A tryptophan on a helix, with lysines and arginines nearby, is the most distinctive residue of the site considered here. The target is a glycosyl transferase family 1 domain-containing protein, and the binder is a helical minibinder of 84 residues.

Target sequence: MKVYLLSDMLKSIEKSGVGRALDHQKMALQKADIPYTTGQEGRVKDYDLIHINTIFPQSLLKACWARLRGKTVVYHAHSTEEDFRDSFKLANALAPLFKLWLKICYNSGHLIVTPSAYSKSLLDQYQLKAPIQVISNGIDLDYWQASQEEIQAFKARYQADPTRPLIISVGLPIKRKGIIDFVELAKDLPDYDFVWFGHTDIRFLPKEVQQAYYTKLDNLKFAGYIDRKDIRVAYAACDIYLFLTHEETEGIVLLEALASKANTIVRDIPVFDKDFHHGQNVYKGQNLEEFKSLIQDLVQGKIPNLTQAGYRAAAAKSIDQVGHQLKLAYQEAMDLADSQTGLLSKKAN

Starting binder sequence: MTEAQEKILLILYYILFIYDQAILVIKTLRDIFNTDYADELDIDPDDADKVDKGFKNILKILRKGRRKQAKIIKDYEEAAEASN

Computed backbone of the complex, before any changes:
């Protein structure tokens, strides 16, 4: 079995969650001893199976061409209509067209893979033709650590007083990622340093989000984009990682923070229900009052540190396990494709 | 920038994105033809050259349109900044 791991990514998307998922897939296939090639220049005829992570028109064209050549297609569903809403200006108006496009893309696959039980539950409502399997994006447990020298340098760069509690978030500074609540918490907790990592063109965000982004506080910093190697240090240096997202398909950044043993607070939303439990491996809040109390109680030591249990939750989604799951999913997808091809060959005769 | 100007600018960037996607689609079709399709169907080399030239001509048109769209965006941004 020879796999074409399609990389139809624009350069700016390579640094996104989908780009990180693709990097994890490369590691997973290597660990599972599955021969693969990546890129966008591959010839479909040279492979048994095409694995697609993107929803660009050229991605769909490659999927359709692969099907016409009797090749197996695994479509990895990273996006939902729900995930698209509340991201940018006009997103909610365009959401139904986006859902239609997703259905067209995903229906080109013999098998669909999605990162969480929650994203599967959403996609099940799309009435897609192919079976949907849950396979986490996975996490490289060995990468997420930093030296004390790196942590001290990071704190000196981002904090005027490195002894102050450091609160971070990582992601696009958009409404869906919870930027408005992040800013409001910075206003309510002036003795805590709040740093947000991530960048997008602010002109395309709703006015309320632009106002949040341009808020000026002595304890609030929008640091822009930083490289994965520096984000690694951010997770290790922070006192609390806030993941106040309203909607996700998994959230690789959550797995990164947990692998780094960061004290983690998330919004209480359905994507986290299966694997993440309040007071056991993460803390969950529903509103600003709860987030504020959790932040203060964690920093003050009034509630227990859950970082070891959080790490174990991330470890259950290791790259090794993803590689094993992908190997089984690829075989199932090839069996489904052979069943369809055999039926069509009998009719053509 | 006003909110109306920001929405117009977003639409102009969507048009640029459409050019980028159209170029990538035509490049993909050209690659499929030249590597997968032409070899399998044993197409006459002169006919294959005509098809490849057709793809090249379409890409030339799309790339020219993309450059014009990028200039429209730049000019709009500059005009909007001058009005603030």
């Amino acid at each position: 079995m020879k796999v074409y791991l399609l990389s139809d990514m624009l350069k700016s998307i390579e640094k996104s969650g989908v780009g990180r998922a693709l990097d994890h897939q490369k590691m997973a296939l290597q660990k599972a001893d599955i021969p693969y090639t990546t890129g966008q220049e591959g010839r479909v005829k040279d492979y048994d199976l095409i694995h697609i992570n993107t929803i660009f028109p050229q991605s769909l064209l490659k999927a359709c061409w692969a099907r016409l050549r009797g090749k197996t297609v695994v479509y990895h569903a990273h996006s939902t209509e729900e995930d698209f809403r509340d991201s940018f200006k006009l997103a909610n108006a365009l959401a139904p067209l986006f859902k239609l496009w997703l259905k067209i893309c995903y229906n080109s696959g013999h098998l669909i893979v999605t990162p969480s039980a929650y994203s599967k539950s959403l996609l099940d409502q799309y009435q897609l033709k192919a079976p949907i399997q849950v396979i986490s994006n996975g996490i490289d447990l060995d990468y997420w650590q930093a030296s004390q020298e790196e942590i001290q340098a990071f704190k000196a760069r981002y904090q005027a007083d490195p002894t102050r509690p450091l609160i971070i978030s990582v992601g696009l500074p958009i409404k869906r990622k919870g930027i408005i609540d992040f800013v409001e918490l910075a206003k309510d907790l002036p003795d805590y340093d709040f740093v947000w990592f991530g960048h997008t063109d602010i002109r395309f965000l709703p006015k309320e989000v632009q106002q949040a982004y341009y808020t000026k506080l002595d304890n609030l910093k929008f640091a822009g984009y930083i490289d994965r190697k520096d984000i690694r240090v951010a997770y290790a240096a922070c006192d609390i990682y806030l993941f106040l997202t309203h909607e996700e398909t998994e959230g690789i950044v959550l797995l990164e923070a947990l692998a780094s043993k960061a004290n983690t607070i998330v919004r209480d939303i359905p994507v986290f229900d299966k694997d993440f439990h309040h007071g056991q491996n993460v803390y969950k809040g529903q509103n600003l009052e709860e987030f504020k109390s959790l932040i203060q109680d964690l920093v003050q030591g009034k509630i227990p540190n859950l970082t070891q249990a959080g790490y174990r939750a991330a470890a259950a989604k290791s790259i090794d396990q993803v590689g094993h799951q992908l190997k089984l999913a690829y075989q199932e997808a090839m069996d489904l494709a052979d069943s369809q091809t055999g039926l069509l060959s009998k009719k053509a005769n | 920038m006003t909110e109306a100007q920001e929405k117009i600018l977003l639409i102009l960037y969507y048009i640029l994105f459409i050019y980028d996607q159209a170029i990538l689609v035509i490049k993909t079709l050209r690659d499929i033809f030249n590597t997968d399709y032409a070899d399998e169907l044993d197409i006459d080399p002169d006919d294959a050259d005509k098809v490849d030239k057709g793809f090249k001509n379409i890409l030339k048109i799309l790339r020219k349109g993309r450059r014009k769209q990028a200039k429209i965006i730049k000019d709009y941004e500059e005009a909007a900044e001058a009005s603030n």

All structures here are predicted, and every reported effect rests on a computed assessment of the interface rather than a measurement. Each variant is made from, and compared with, the current lead, meaning the best design so far. Initially this is the starting design.

In the predictions, mutating Tyr13 to Lys, in the binder's first helix, appears to compromise binding. An aromatic ring gives way to a flexible, positively charged chain. Neither design is placed on the target with confidence, so no particular contact can be blamed.

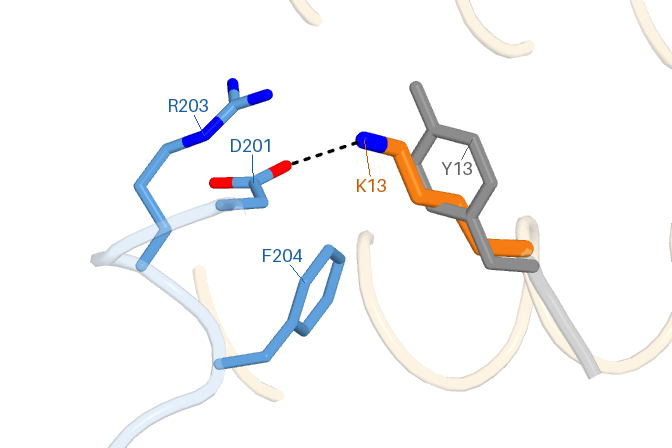
Binder Tyr13 to Lys, with the old side chain in gray, the new one in orange, and target Asp201, Arg203 and Phe204 in blue. Throughout, dashed lines are the polar contacts of just the one model drawn; the text counts only contacts that most of the models share.

The Tyr13 to Trp variant looks like a worse predicted binder than the current lead. Tryptophan is aromatic but bulkier, so a ring alone may not be enough here, although the placement remains too uncertain to show why. Tyr13 stays.

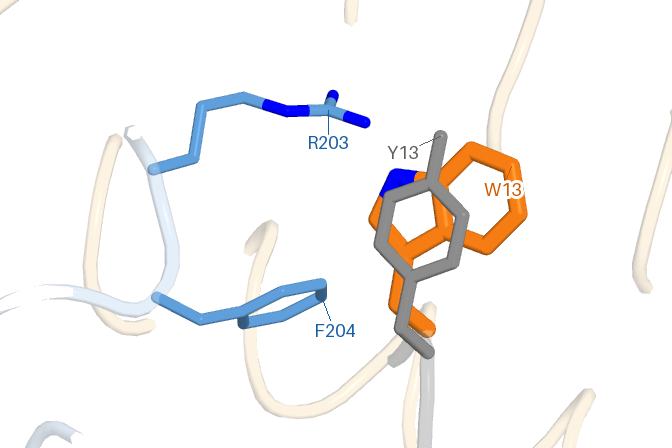
Binder Tyr13 to Trp, with target Arg203 and Phe204.

With Leu9 mutated to Lys, also in the first helix, the target is predicted to be engaged less well than by the current lead. Lysine suits a helix but puts a charge where there was only hydrocarbon. There is no reliable model of the complex to test that explanation, and Leu9 is retained.

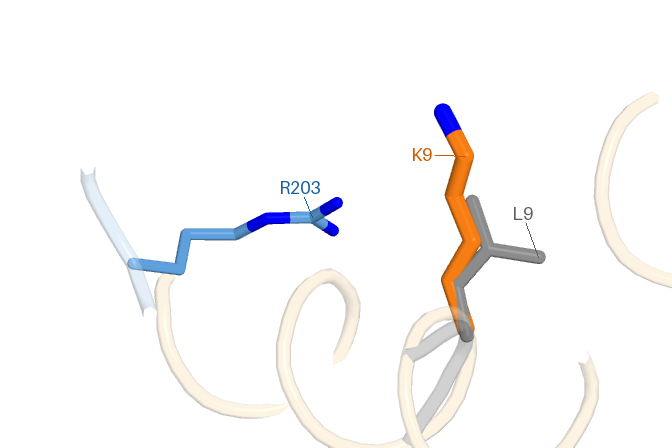
Binder Leu9 to Lys beside target Arg203, with the old binder laid onto the new pose.

Next is Gln21 to Leu, midway along the same helix, and the result is a looser predicted binder. The mutation removes an amide that can form hydrogen bonds, but with the binding geometry unresolved, its role is unknown. The current lead stands.

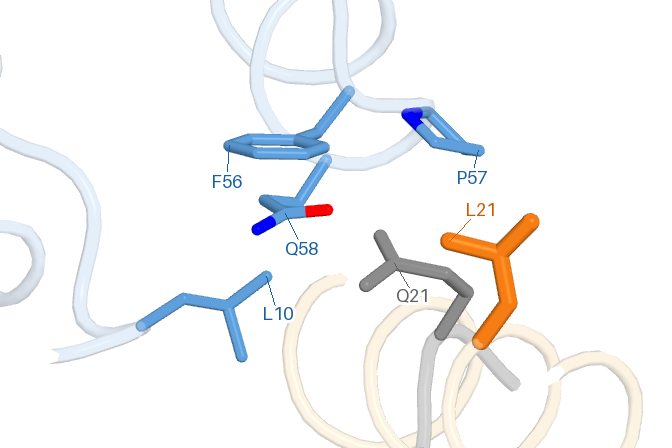
Binder Gln21 to Leu, with target Leu10, Phe56, Pro57 and Gln58.

Mutating Tyr13 to Ala together with Tyr37 to Met, in the second helix, appears to weaken computed binding. Two aromatic rings disappear at once, so the loss cannot be assigned to either, and there are no trustworthy contacts to consult. Neither mutation is kept.

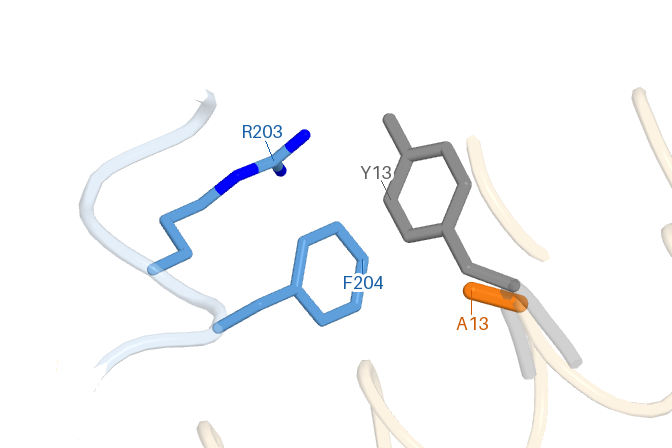
Binder Tyr13 to Ala, with target Arg203 and Phe204.

The variant combining Leu10 to Arg and Leu29 to Phe looks like a poorer binder than the current lead in the modelling. It adds a charge near one end of the first helix and bulk near the other. Their effects cannot be separated, the docking is still doubtful, and both leucines remain.

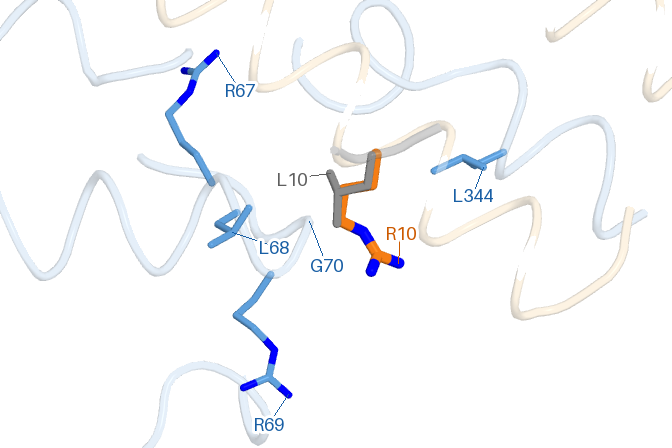
Binder Leu10 to Arg, with target Arg67, Leu68, Arg69 and Gly70, and the old binder laid onto the new pose.

With Asp31 mutated to Phe, late in the first helix, predicted engagement of the target improves. The binder now settles into a confident position, with Phe31 resting against target Glu41 and Arg43. A plausible reading is that the ring covers the hydrocarbon portions of these loop residues, whereas aspartate offers little surface and could be repelled by Glu41. This variant becomes the current lead.

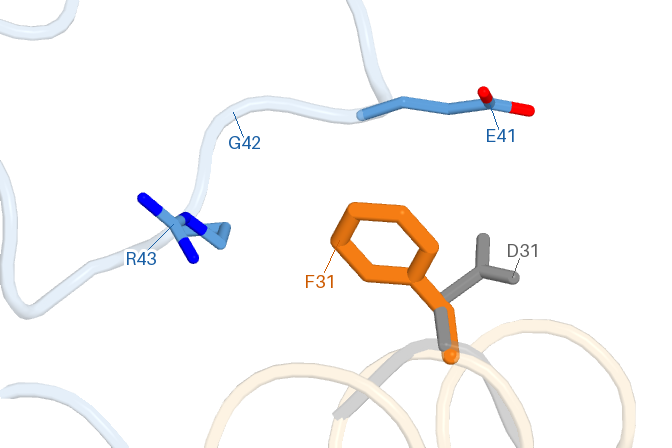
Binder Asp31 to Phe, with target Glu41, Gly42 and Arg43.

Leu24 to Glu, in the first helix, gives a binder predicted to be far tighter than the current lead. Leucine touches only target Gln58, while glutamate keeps that contact and also reaches target Met9. A long side chain with a polar tip may suit the neighbourhood of the glutamine better than a purely hydrophobic one. Elsewhere, binder Glu6 gains contact with target Lys89, and binder Asp36 loses its salt bridge to target Arg69, so the effect may not be wholly local. Glu24 is carried forward alongside Phe31.

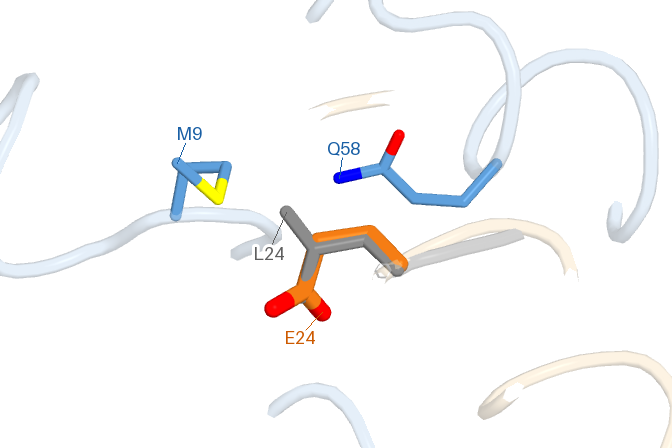
Binder Leu24 to Glu, with target Met9 and Gln58.

Asp36 to Phe, in the loop after the first helix, appears to compromise predicted binding. Aspartate lies against target Lys45 and Trp65, the site's tryptophan, and hydrogen-bonds to the latter. Phenylalanine contacts target Trp65 and Arg69, but the hydrogen bond is gone. Binder Asp39 also loses its salt bridge to target Lys45, and binder Glu24 leaves target Met9. An acid probably suits this positively charged patch better than another ring does, and Asp36 stays.

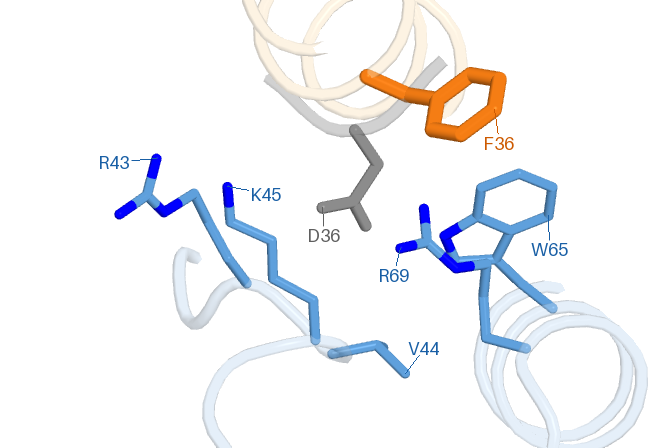
Binder Asp36 to Phe, with target Arg43, Lys45, Trp65 and Arg69.

The Glu3 to Lys variant looks like neither a better nor a worse predicted binder than the current lead. At the start of the first helix, glutamate only grazes target Lys89 and Lys207, and lysine only grazes Lys207, which may explain why reversing the charge matters so little. Binder Glu6 loses its packing against target Lys89 and Arg203, while binder Asp36 regains its bridge to target Arg69, perhaps in compensation. The mutation is not adopted.

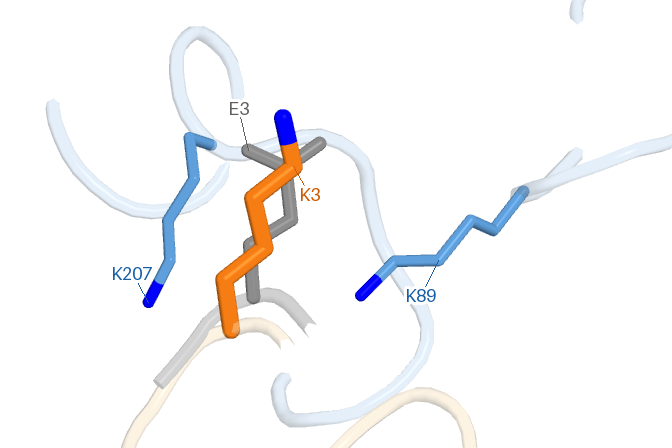
Binder Glu3 to Lys, with target Lys89 and Lys207.

With Glu24 mutated to Ile, modelled engagement of the target is far worse. Like leucine before it, isoleucine touches target Gln58 but misses Met9. Binder Tyr13, Val25 and Thr28 gain contacts with target Arg203, Leu61 and Gln58, respectively, but binder Glu6 loses its packing against target Lys89 and Arg203 and its hydrogen bond to Gln210. Both branched hydrophobic residues fall well short of glutamate, suggesting that its reach or polarity matters. Glu24 remains.

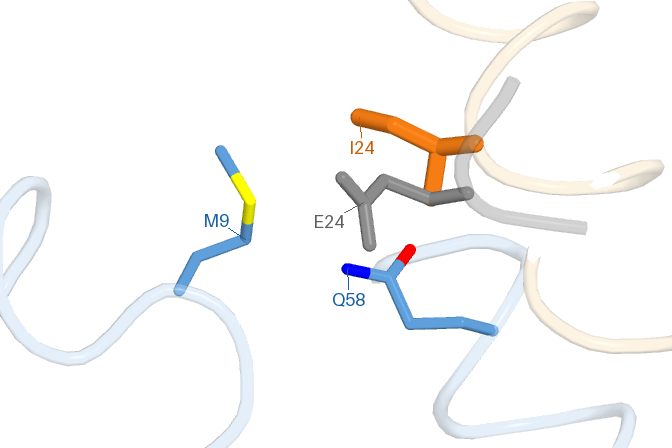
Binder Glu24 to Ile, with target Met9 and Gln58.

Tyr14 to Met and Tyr37 to Leu are evaluated together, and the resulting binder is predicted to be tighter than the current lead. In the first helix, Met14 keeps the contact that tyrosine makes with target Leu94. In the second, Leu37 sits against target Trp65, which Tyr37 merely brushes. Binder Asp36 recovers its salt bridge to target Arg69, while binder Asp39 loses its bridge to target Lys45. Smaller nonpolar side chains may fit these hydrophobic partners more snugly, but neither mutation can be credited alone. Both enter the current lead.

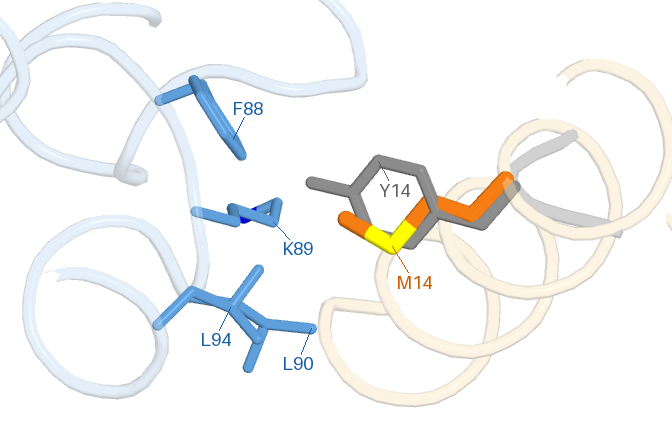
Binder Tyr14 to Met, with target Phe88, Lys89, Leu90 and Leu94.

Gln21 to Tyr appears to weaken predicted binding. Glutamine contacts target Pro57, whereas tyrosine spreads over target Met9, Phe56 and Pro57, and binder Glu24 loses its contact with Met9. The ring may crowd out its neighbour, a reminder that touching more residues need not help. Since leucine also fares worse here, in the starting background, a slim polar side chain seems preferable. Gln21 is retained.

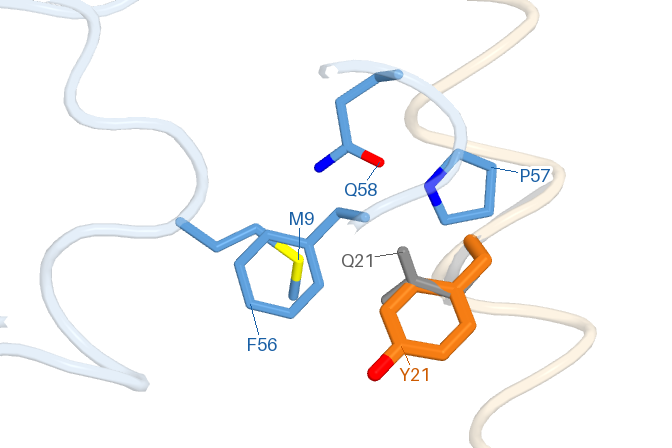
Binder Gln21 to Tyr, with target Met9, Phe56, Pro57 and Gln58.

The Tyr13 to Phe variant looks about equal to the current lead in predicted binding. Either ring lies against target Phe204, so the hydroxyl seems dispensable. Together with the poorer lysine, tryptophan and alanine-containing variants, this suggests a preference for a single aromatic ring, though those earlier complexes are uncertain. The current lead keeps Tyr13.

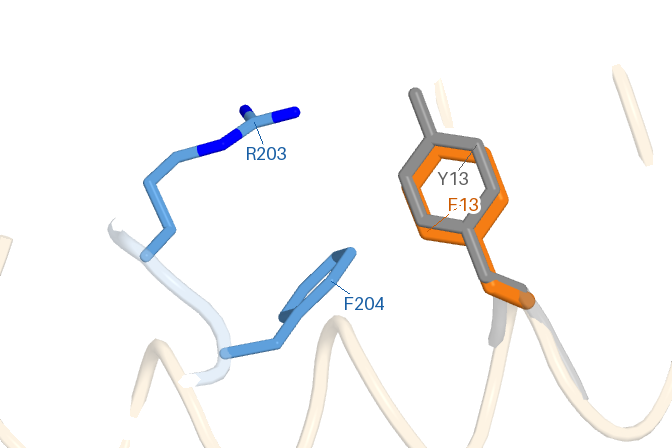
Binder Tyr13 to Phe, with target Arg203 and Phe204.

The best design overall carries Tyr14 to Met, Leu24 to Glu, Asp31 to Phe and Tyr37 to Leu. It ranks far above the starting design, and its interface is predicted with confidence.

Final binder sequence: MTEAQEKILLILYMILFIYDQAIEVIKTLRFIFNTDLADELDIDPDDADKVDKGFKNILKILRKGRRKQAKIIKDYEEAAEASN

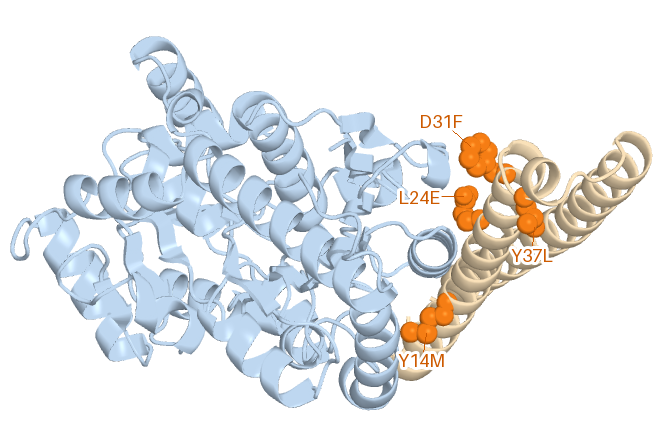
The final complex, with the target in pale blue, the binder in pale orange, and side chains that differ from the start as orange spheres.

Against this target, the predictions favor a long first helix with a largely nonpolar face. Binder Leu9, Leu10 and a tyrosine or phenylalanine at position 13 gather around target Phe204. Binder Met14, Phe17 and Leu29 meet target Leu94, Phe56 and Leu61, respectively. The clearest individual preferences are for glutamate at position 24, beside target Met9 and Gln58, and phenylalanine at position 31, against the target loop from Glu41 to Arg43.

Around target Trp65, the favored arrangement combines aliphatic packing from binder Ile32 and Leu37 with a hydrogen bond from Asp36. Binder acids also answer the target's positive charges: Glu6 pairs with target Lys89 and Lys207, Asp36 and Glu40 with target Arg69, and Glu77 with target Arg203. Many of these contacts are modelled without being probed by mutation.

The predictions disfavor lysine at binder positions 9 and 13, tryptophan at 13, and leucine or tyrosine in place of Gln21. They also argue against phenylalanine at 36 and, most strongly, against a branched hydrophobic side chain at 24.